Target, a DUF736 domain-containing protein from Alphaproteobacteria: MIRIGEFREHGDGYSGRLEMLGLRAAVLILPATRSDVRNAPDFRVHAGETADGPEIGAAWKRTGERAGAYLAVVVDDPQLPRAIRANLFRPTIEGQPHLLFWQRNRRRRETEQQ

Starting antibody Fv: VH: QVQLQESGAEVMKPGASVKISCKATGYILAGFPMEWMKQRPGGGLEYIGEIDTSNGDTYYNEKFKGKATFTADTSSNTAYMQLSSLTSEDSAVYYCARGNSAFAYWGQGTTLTVSS VL: DIELTQSPATLSVTPGDSVSLSCRASQSLDYDLHWYQQKSHEPPRLLIKYLSMRNSGIPSRFSGSGSGTDFTLSINSVETEDFGMYFCGQDYEFPYTFGGGTKLEIK

Computed backbone of the complex, before any changes:
């Protein structure tokens, strides 16, 4: 699994950063406003350190058999070649940050050289 | 401001080949995949495939293998799709689109008419 | 390939009505379901990405919802500029696919 960020709890959400090759950015993950819309995302992802930053993604609460509760995260910005798909996991040791791990795309591909 | 400008409408005879261009402005094409779609009269959209402009790798919907060929010229910031062995079934509007987040940016479309 | 089935095929409404357009997938999708609008003689326009996230510049009267295999695009108080075709599309699994579309037309 490839680590691409780290976050700490911040109010009812998370504050941290993305750290990838060619990308280093502060990111804020905030609870989404409650909505009557079924299956809306649980969180909105903002660039920067405040809620005034542009929305660049969303997240949903998930439960894994081994990991327990985690967030499925998508980050999508016009400067990215492809959307970033990742999972935010709780630390196993108190006091450590939540770690964001990149998720490889599940695309069947056949390559033809040109 | 991101824009994708496709080449103009084409009228072709069966058996010919055509090359459609998609010029990107407002960003550097290299490093951003380019997607291609077909839309027949009646409105259905079909995905043809993509080219990864960072390395030239191509990925085709099996339905279009042997029909479509993608290339890109990063020095001119332009992607291309060639359609070969044209038949009337190839008459459609063809779109390029940028594949960096769903399909957020689309070319204006290239109308291809194949007739005897 | 993942099939996307849209219903109804045509929806006739008066401006001011609220409507819902359905998209059903042949298999469960994660959050990789998007909605596009297409007016006559124009390319498709991305409305909603990742189930419910409005694309930049899209009016708040458009909203998306759903999970698993059942997805909905809602338009609250249809305006005259909203008439046209609506497609759902998935990029969960190659090859990417689109629904057959719903035509929203004036009653």

The site spans target strands bearing W60, R62, V74, D76 and R85, and nearby loops, including P78 to A83 and an arginine-rich tail. Numbering is sequential along each chain. All structures and outcomes here are computed, not measured. The starting design is the first lead.

## Mutant 1

Q: Heavy-chain T58 (CDR-H2) grazes the target's tail; light-chain Y31 (CDR-L1) packs against target W60, V74 and R85 and hydrogen-bonds to R85. True or false: heavy-chain T58S + light-chain Y31F is predicted to outbind the current lead.

A: False, it falls far short. No reliable pose emerges. Losing the tyrosine hydroxyl may matter, but neither mutation is tested alone.

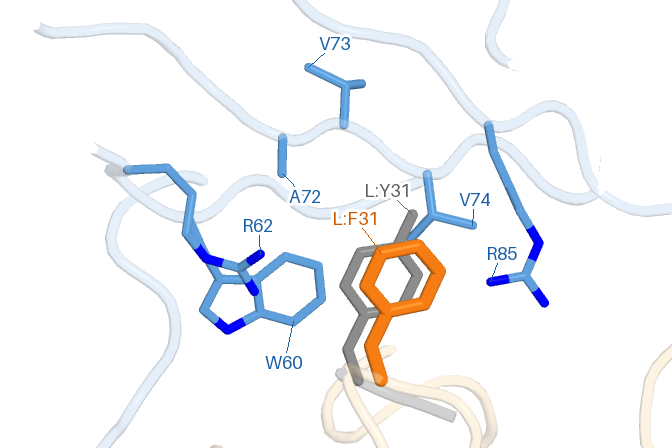
Light-chain Y31F near target W60, V74 and R85, with the old side chain gray, the new orange and target residues blue. Here and below, any dashes link polar atoms that lie close in one sampled model; the discussion ignores those that don't recur across predictions.

## Mutant 2

Q: Heavy-chain G31 (CDR-H1) brushes target P81; light-chain L29 (CDR-L1) makes no lasting contact. Is predicted binding better or worse with heavy-chain G31A + light-chain L29I?

A: Much worse. The model cannot place the antibody with confidence, which such sparse contacts do not explain.

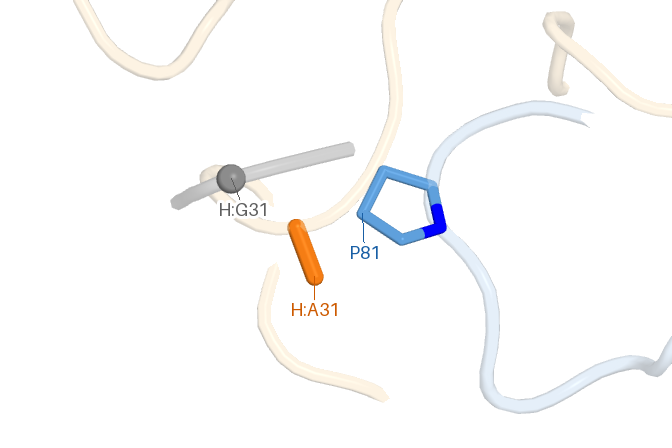
Heavy-chain G31A near target P81, overlaid on the lead's pose.

## Mutant 3

Q: Light-chain D30 forms a salt bridge with target R62, while light-chain F94 (CDR-L3) and heavy-chain G56 and D57 skim the tail. Would heavy-chain G56S + D57L with light-chain D30Y + F94E change predicted binding?

A: Yes, it is far weaker, with no dependable pose. Tyrosine cannot keep the R62 salt bridge, one possible cause among four mutations.

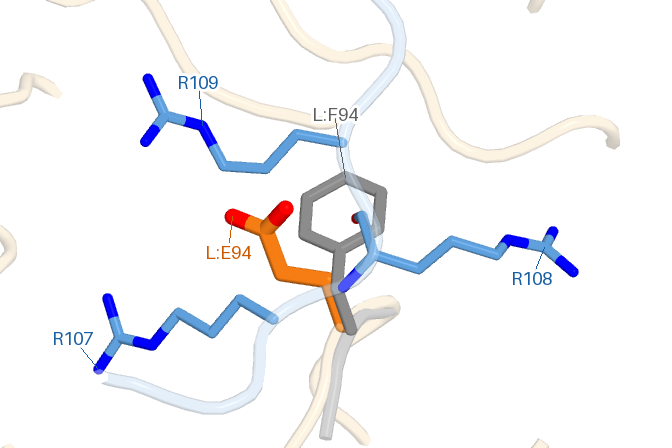
Light-chain F94E near target R107 to R109, overlaid on the lead's pose.

## Mutant 4

Q: Heavy-chain R98 (CDR-H3) hydrogen-bonds to the backbone of target P78; light-chain E93 grazes target R106. Does heavy-chain R98N + light-chain E93D hold on more tightly in the model?

A: Seemingly not; its predicted grip loosens greatly, and its placement is uncertain. Both side chains shorten, and asparagine may not reach P78.

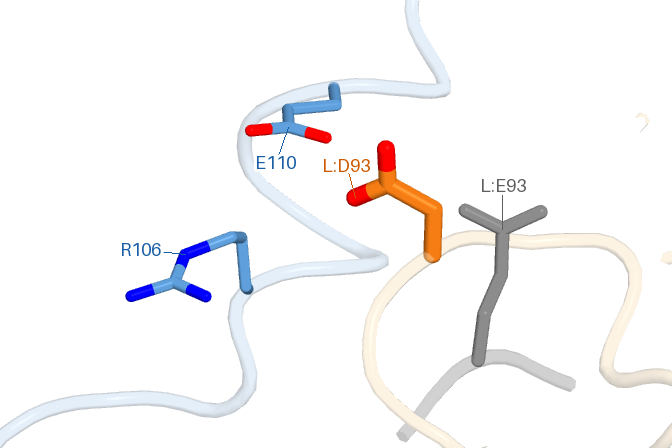
Light-chain E93D near target R106 and E110.

## Mutant 5

Q: Heavy-chain P33 rests on target R82 and heavy-chain R98 bonds to target P78; light-chain Y92 and F94 brush the tail. Is heavy-chain P33A + R98V with light-chain Y92F + F94Y predicted to bind more tightly?

A: No, far less tightly. No credible pose results. Valine's side chain cannot hydrogen-bond to P78, though the other mutations may also contribute.

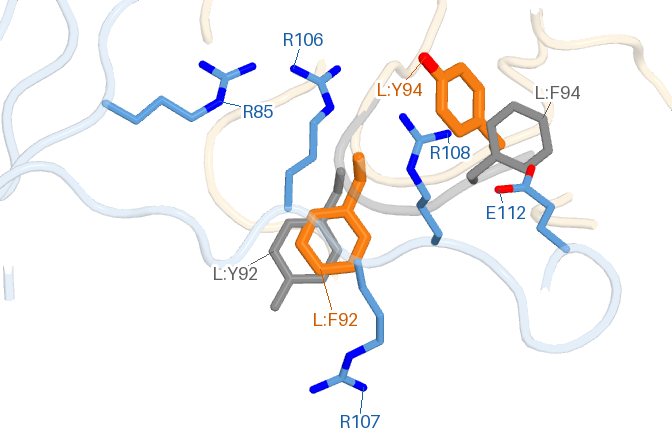
Light-chain F94Y + Y92F near target R85 and R106 to R108.

## Mutant 6

Q: Heavy-chain P33 lies against target R82, and light-chain Y50 (CDR-L2) against target V74 and D76. Does heavy-chain P33D + light-chain Y50H make the antibody stickier in the model?

A: No, it is predicted to be far less sticky, with no settled pose. An acid beside R82 looks attractive, but losing proline's rigidity or tyrosine's broad ring may cost more.

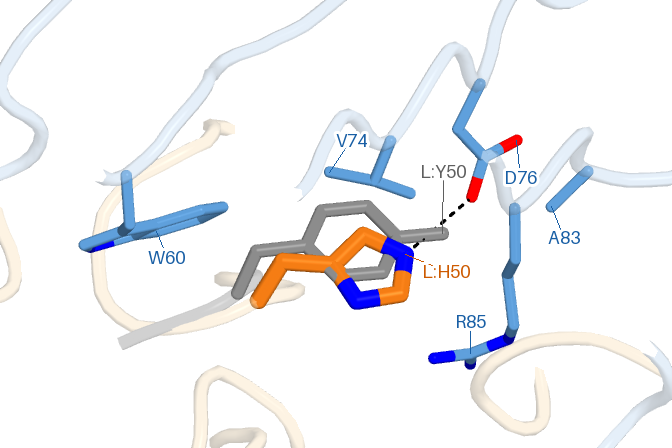
Light-chain Y50H near target W60, V74 and D76.

## Mutant 7

Q: Heavy-chain R98 and N100 bond to the backbone of the target's P78 loop; light-chain Y31 covers target W60, V74 and R85, and light-chain F94 grazes target R108. True or false: heavy-chain R98V + N100Y with light-chain Y31E + F94Q should outbind the current lead in the model.

A: False, it underperforms badly and cannot be placed reliably. Three contact residues change together, plausibly weakening both chains' footing.

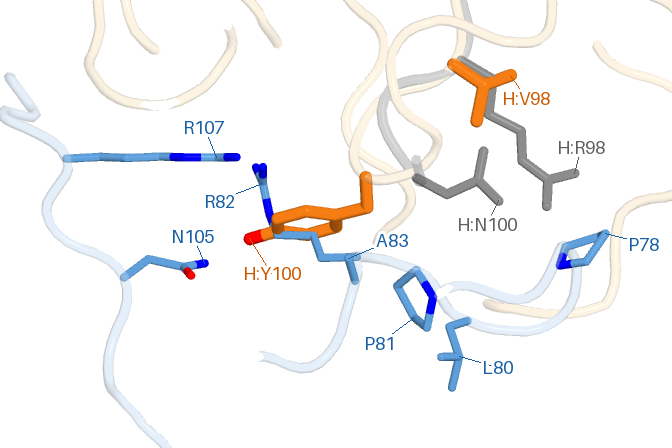
Heavy-chain N100Y + R98V near target P78 and L80 to A83, overlaid on the lead's pose.

## Mutant 8

Q: Heavy-chain A102 (CDR-H3) has no regular target contact; light-chain F94 only skims target R108. Is predicted binding better or worse with heavy-chain A102S + light-chain F94D?

A: Better, and this becomes the current lead. The serine hydrogen-bonds to target D76, and the aspartate forms a salt bridge with target R107. Both plausibly help by giving a charged target residue a polar partner. Elsewhere, heavy-chain D52 pairs with target R82 and light-chain D91 with target R85, while light-chain K49 loses its bridge to D76.

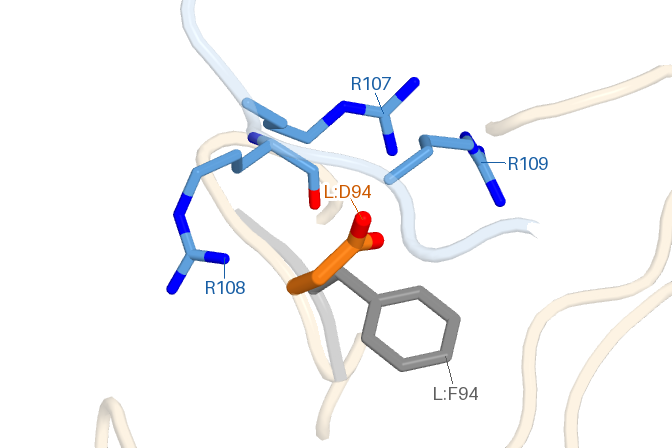
Light-chain F94D near target R107 to R109.

## Mutant 9

Q: Heavy-chain N100 now bonds to target R82. Light-chain D32 pairs with target R85 and R106, light-chain Y92 leans on R106, and light-chain P95 has no steady partner. Would heavy-chain N100S with light-chain D32E + Y92D + P95Y change predicted binding?

A: Yes, it is stronger, and all four carry forward into the current lead. Heavy-chain S100 nestles against target R82 and A83, bonding to the A83 backbone. Light-chain E32 keeps the R85 bridge, D92 pairs with target R108, and Y95 packs on target R109. A small loop residue and a better match to the basic tail may outweigh the hydrogen bonds that heavy-chain S101 and S102 lose.

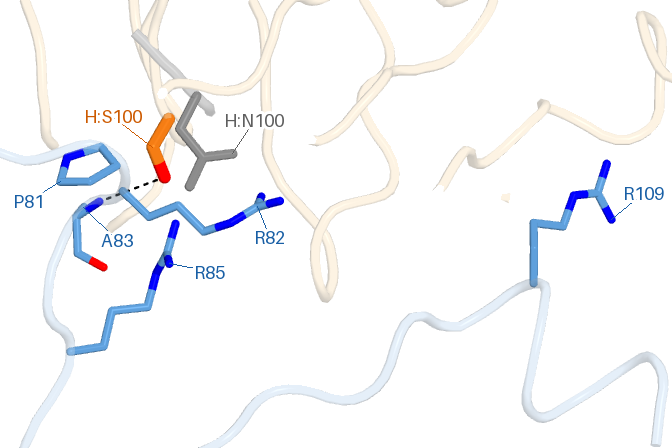
Heavy-chain N100S near target R82, A83 and R85.

## Mutant 10

Q: Heavy-chain S100 sits against target R82 and A83. Light-chain E32 pairs with target R85, light-chain Y50 covers target W60, V74 and D76, and light-chain L51 touches target N39. Does heavy-chain S100T with light-chain E32D + Y50S + L51M hold on more tightly in the model?

A: Seemingly not; its predicted grip is far looser, with no trustworthy pose. Earlier leads have aspartate at light-chain 32, so losing the Y50 ring is a likelier, though unproven, cause.

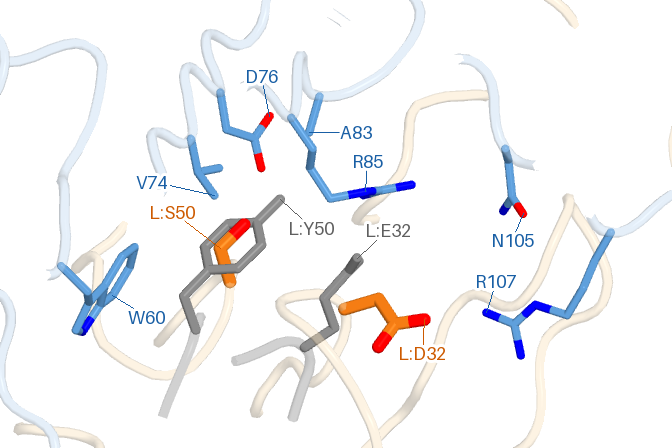
Light-chain Y50S + E32D near target W60, V74, D76 and R85.

## Mutant 11

Q: Heavy-chain E50 bridges target R82 and R107; light-chain Y50 packs on target W60, V74 and D76 and hydrogen-bonds to D76. Is heavy-chain E50D + light-chain Y50H predicted to bind more tightly?

A: No, much less tightly. Both salt bridges and the D76 bond survive, but the aspartate stops packing on R107 and the histidine misses W60. Smaller side chains may fit less snugly, although these modest losses hardly explain so large a drop.

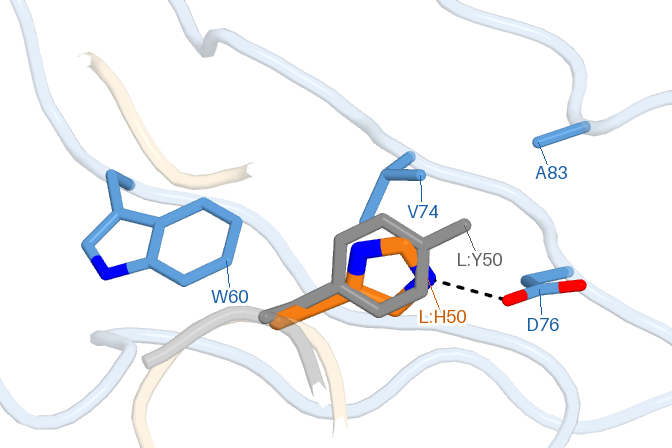
Light-chain Y50H near target W60, V74, D76 and A83.

## Mutant 12

Q: Heavy-chain Y59 (CDR-H2) lies along target R107, R109 and E110, and heavy-chain S100 against target R82 and A83. Light-chain D30 pairs with target R62, and framework light-chain K49 grazes target D76. Does heavy-chain Y59D + S100R with light-chain D30S + K49R make the antibody stickier in the model?

A: No, predicted stickiness falls sharply. Light-chain R49 reaches the D76 backbone, but the tail packing and R62 bridge disappear. Heavy-chain R100 also lands near target R82, where like charges probably repel.

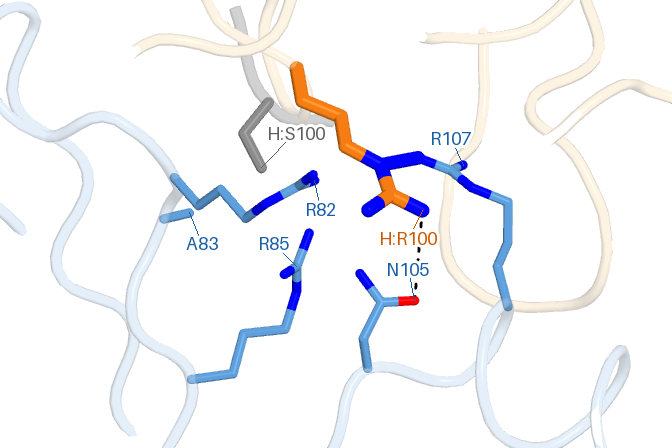
Heavy-chain S100R near target R82, A83 and R85.

## Mutant 13

Q: Heavy-chain G31 brushes target P81, and heavy-chain S101 brushes target R85. True or false: heavy-chain G31A + S101D is predicted to outbind the current lead.

A: False, it does far worse and yields no convincing pose. Aspartate could suit R85 yet be repelled by target D76, which S101 bonds to in the starting design. G31A may also share the blame.

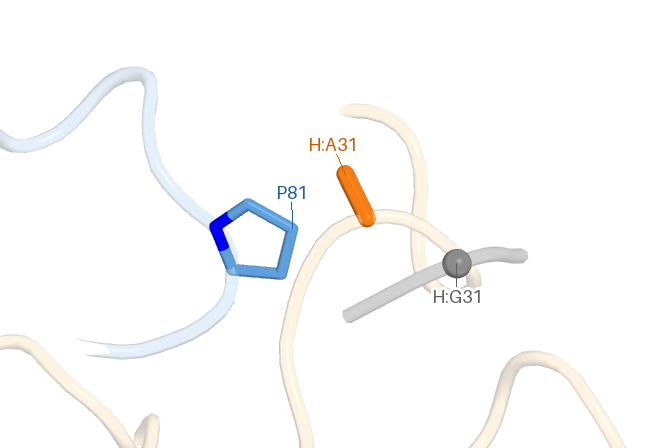
Heavy-chain G31A near target P81, overlaid on the lead's pose.

## Mutant 14

Q: Heavy-chain G31 grazes target P81; light-chain D91 forms a salt bridge with target R85. Is predicted binding better or worse with heavy-chain G31K + light-chain D91S?

A: Better, so both join the current lead. Neither new side chain does more than brush the target. However, heavy-chain Y47, S101 and S102 gain hydrogen bonds to target R107, R85 and D76, respectively. Removing one of several clustered acids may let the neighbors settle, but the mutations' effects cannot be separated.

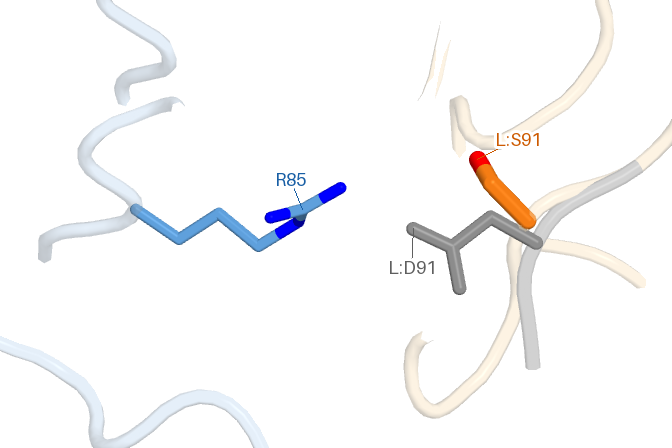
Light-chain D91S near target R85.

## Mutant 15

Q: Heavy-chain Y59 packs against target R107 and E110; light-chain S91 just reaches target R85. Would heavy-chain Y59D + light-chain S91T change predicted binding?

A: Yes, it is weaker, and the current lead stands. The threonine adds little and the aspartate drops out of contact. Light-chain D92 gains a bridge to target R106, but heavy-chain D52 loses its bridge to target R82. As in mutant 12, the tail seems to prefer an aromatic surface here to another acid.

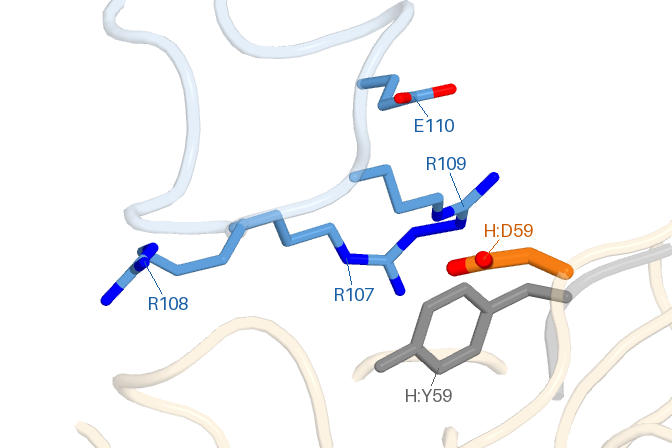
Heavy-chain Y59D near target R107 to E110.

## What the target wants

The best design is mutant 14, with a confidently modelled interface and predicted binding far better than the start's: VH: QVQLQESGAEVMKPGASVKISCKATGYILAKFPMEWMKQRPGGGLEYIGEIDTSNGDTYYNEKFKGKATFTADTSSNTAYMQLSSLTSEDSAVYYCARGSSSFAYWGQGTTLTVSS VL: DIELTQSPATLSVTPGDSVSLSCRASQSLDYELHWYQQKSHEPPRLLIKYLSMRNSGIPSRFSGSGSGTDFTLSINSVETEDFGMYFCGQSDEDYYTFGGGTKLEIK

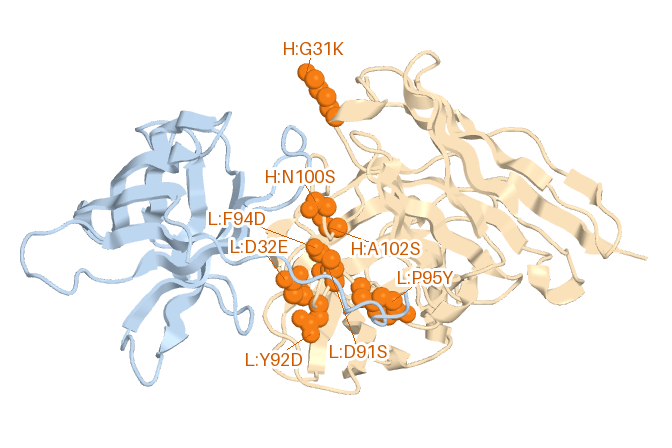
The final complex, with the target pale blue, the antibody pale orange and side chains that differ from the start as orange spheres.

It carries heavy-chain G31K + N100S + A102S and light-chain D32E + D91S + Y92D + F94D + P95Y. Since every mutant combines mutations, individual preferences are inferred.

The predictions favor well-placed acids facing the target's arginines: heavy-chain E50 for R82 and R107, heavy-chain D52 for R82, light-chain D30 for R62, and light-chain E32 and D94 for R85. They favor aromatic packing, with light-chain Y31 and Y50 over the target's W60 and V74 patch, heavy-chain F32 and P33 against its Q79 to R82 stretch, and heavy-chain Y59 and light-chain Y95 along its tail. In CDR-H3, they favor R98 reaching the target's P78 backbone and small, polar serines at 100 to 102, facing target A83, R85 and D76.

They disfavor replacing the tyrosines at light-chain 31 and 50 or heavy-chain 59, shortening heavy-chain R98, and putting bulk or positive charge at heavy-chain 100. Nor do they reward acid everywhere: mutants introducing aspartate at heavy-chain 33, 59 or 101 all fare worse, and the best design gives one up at light-chain 91.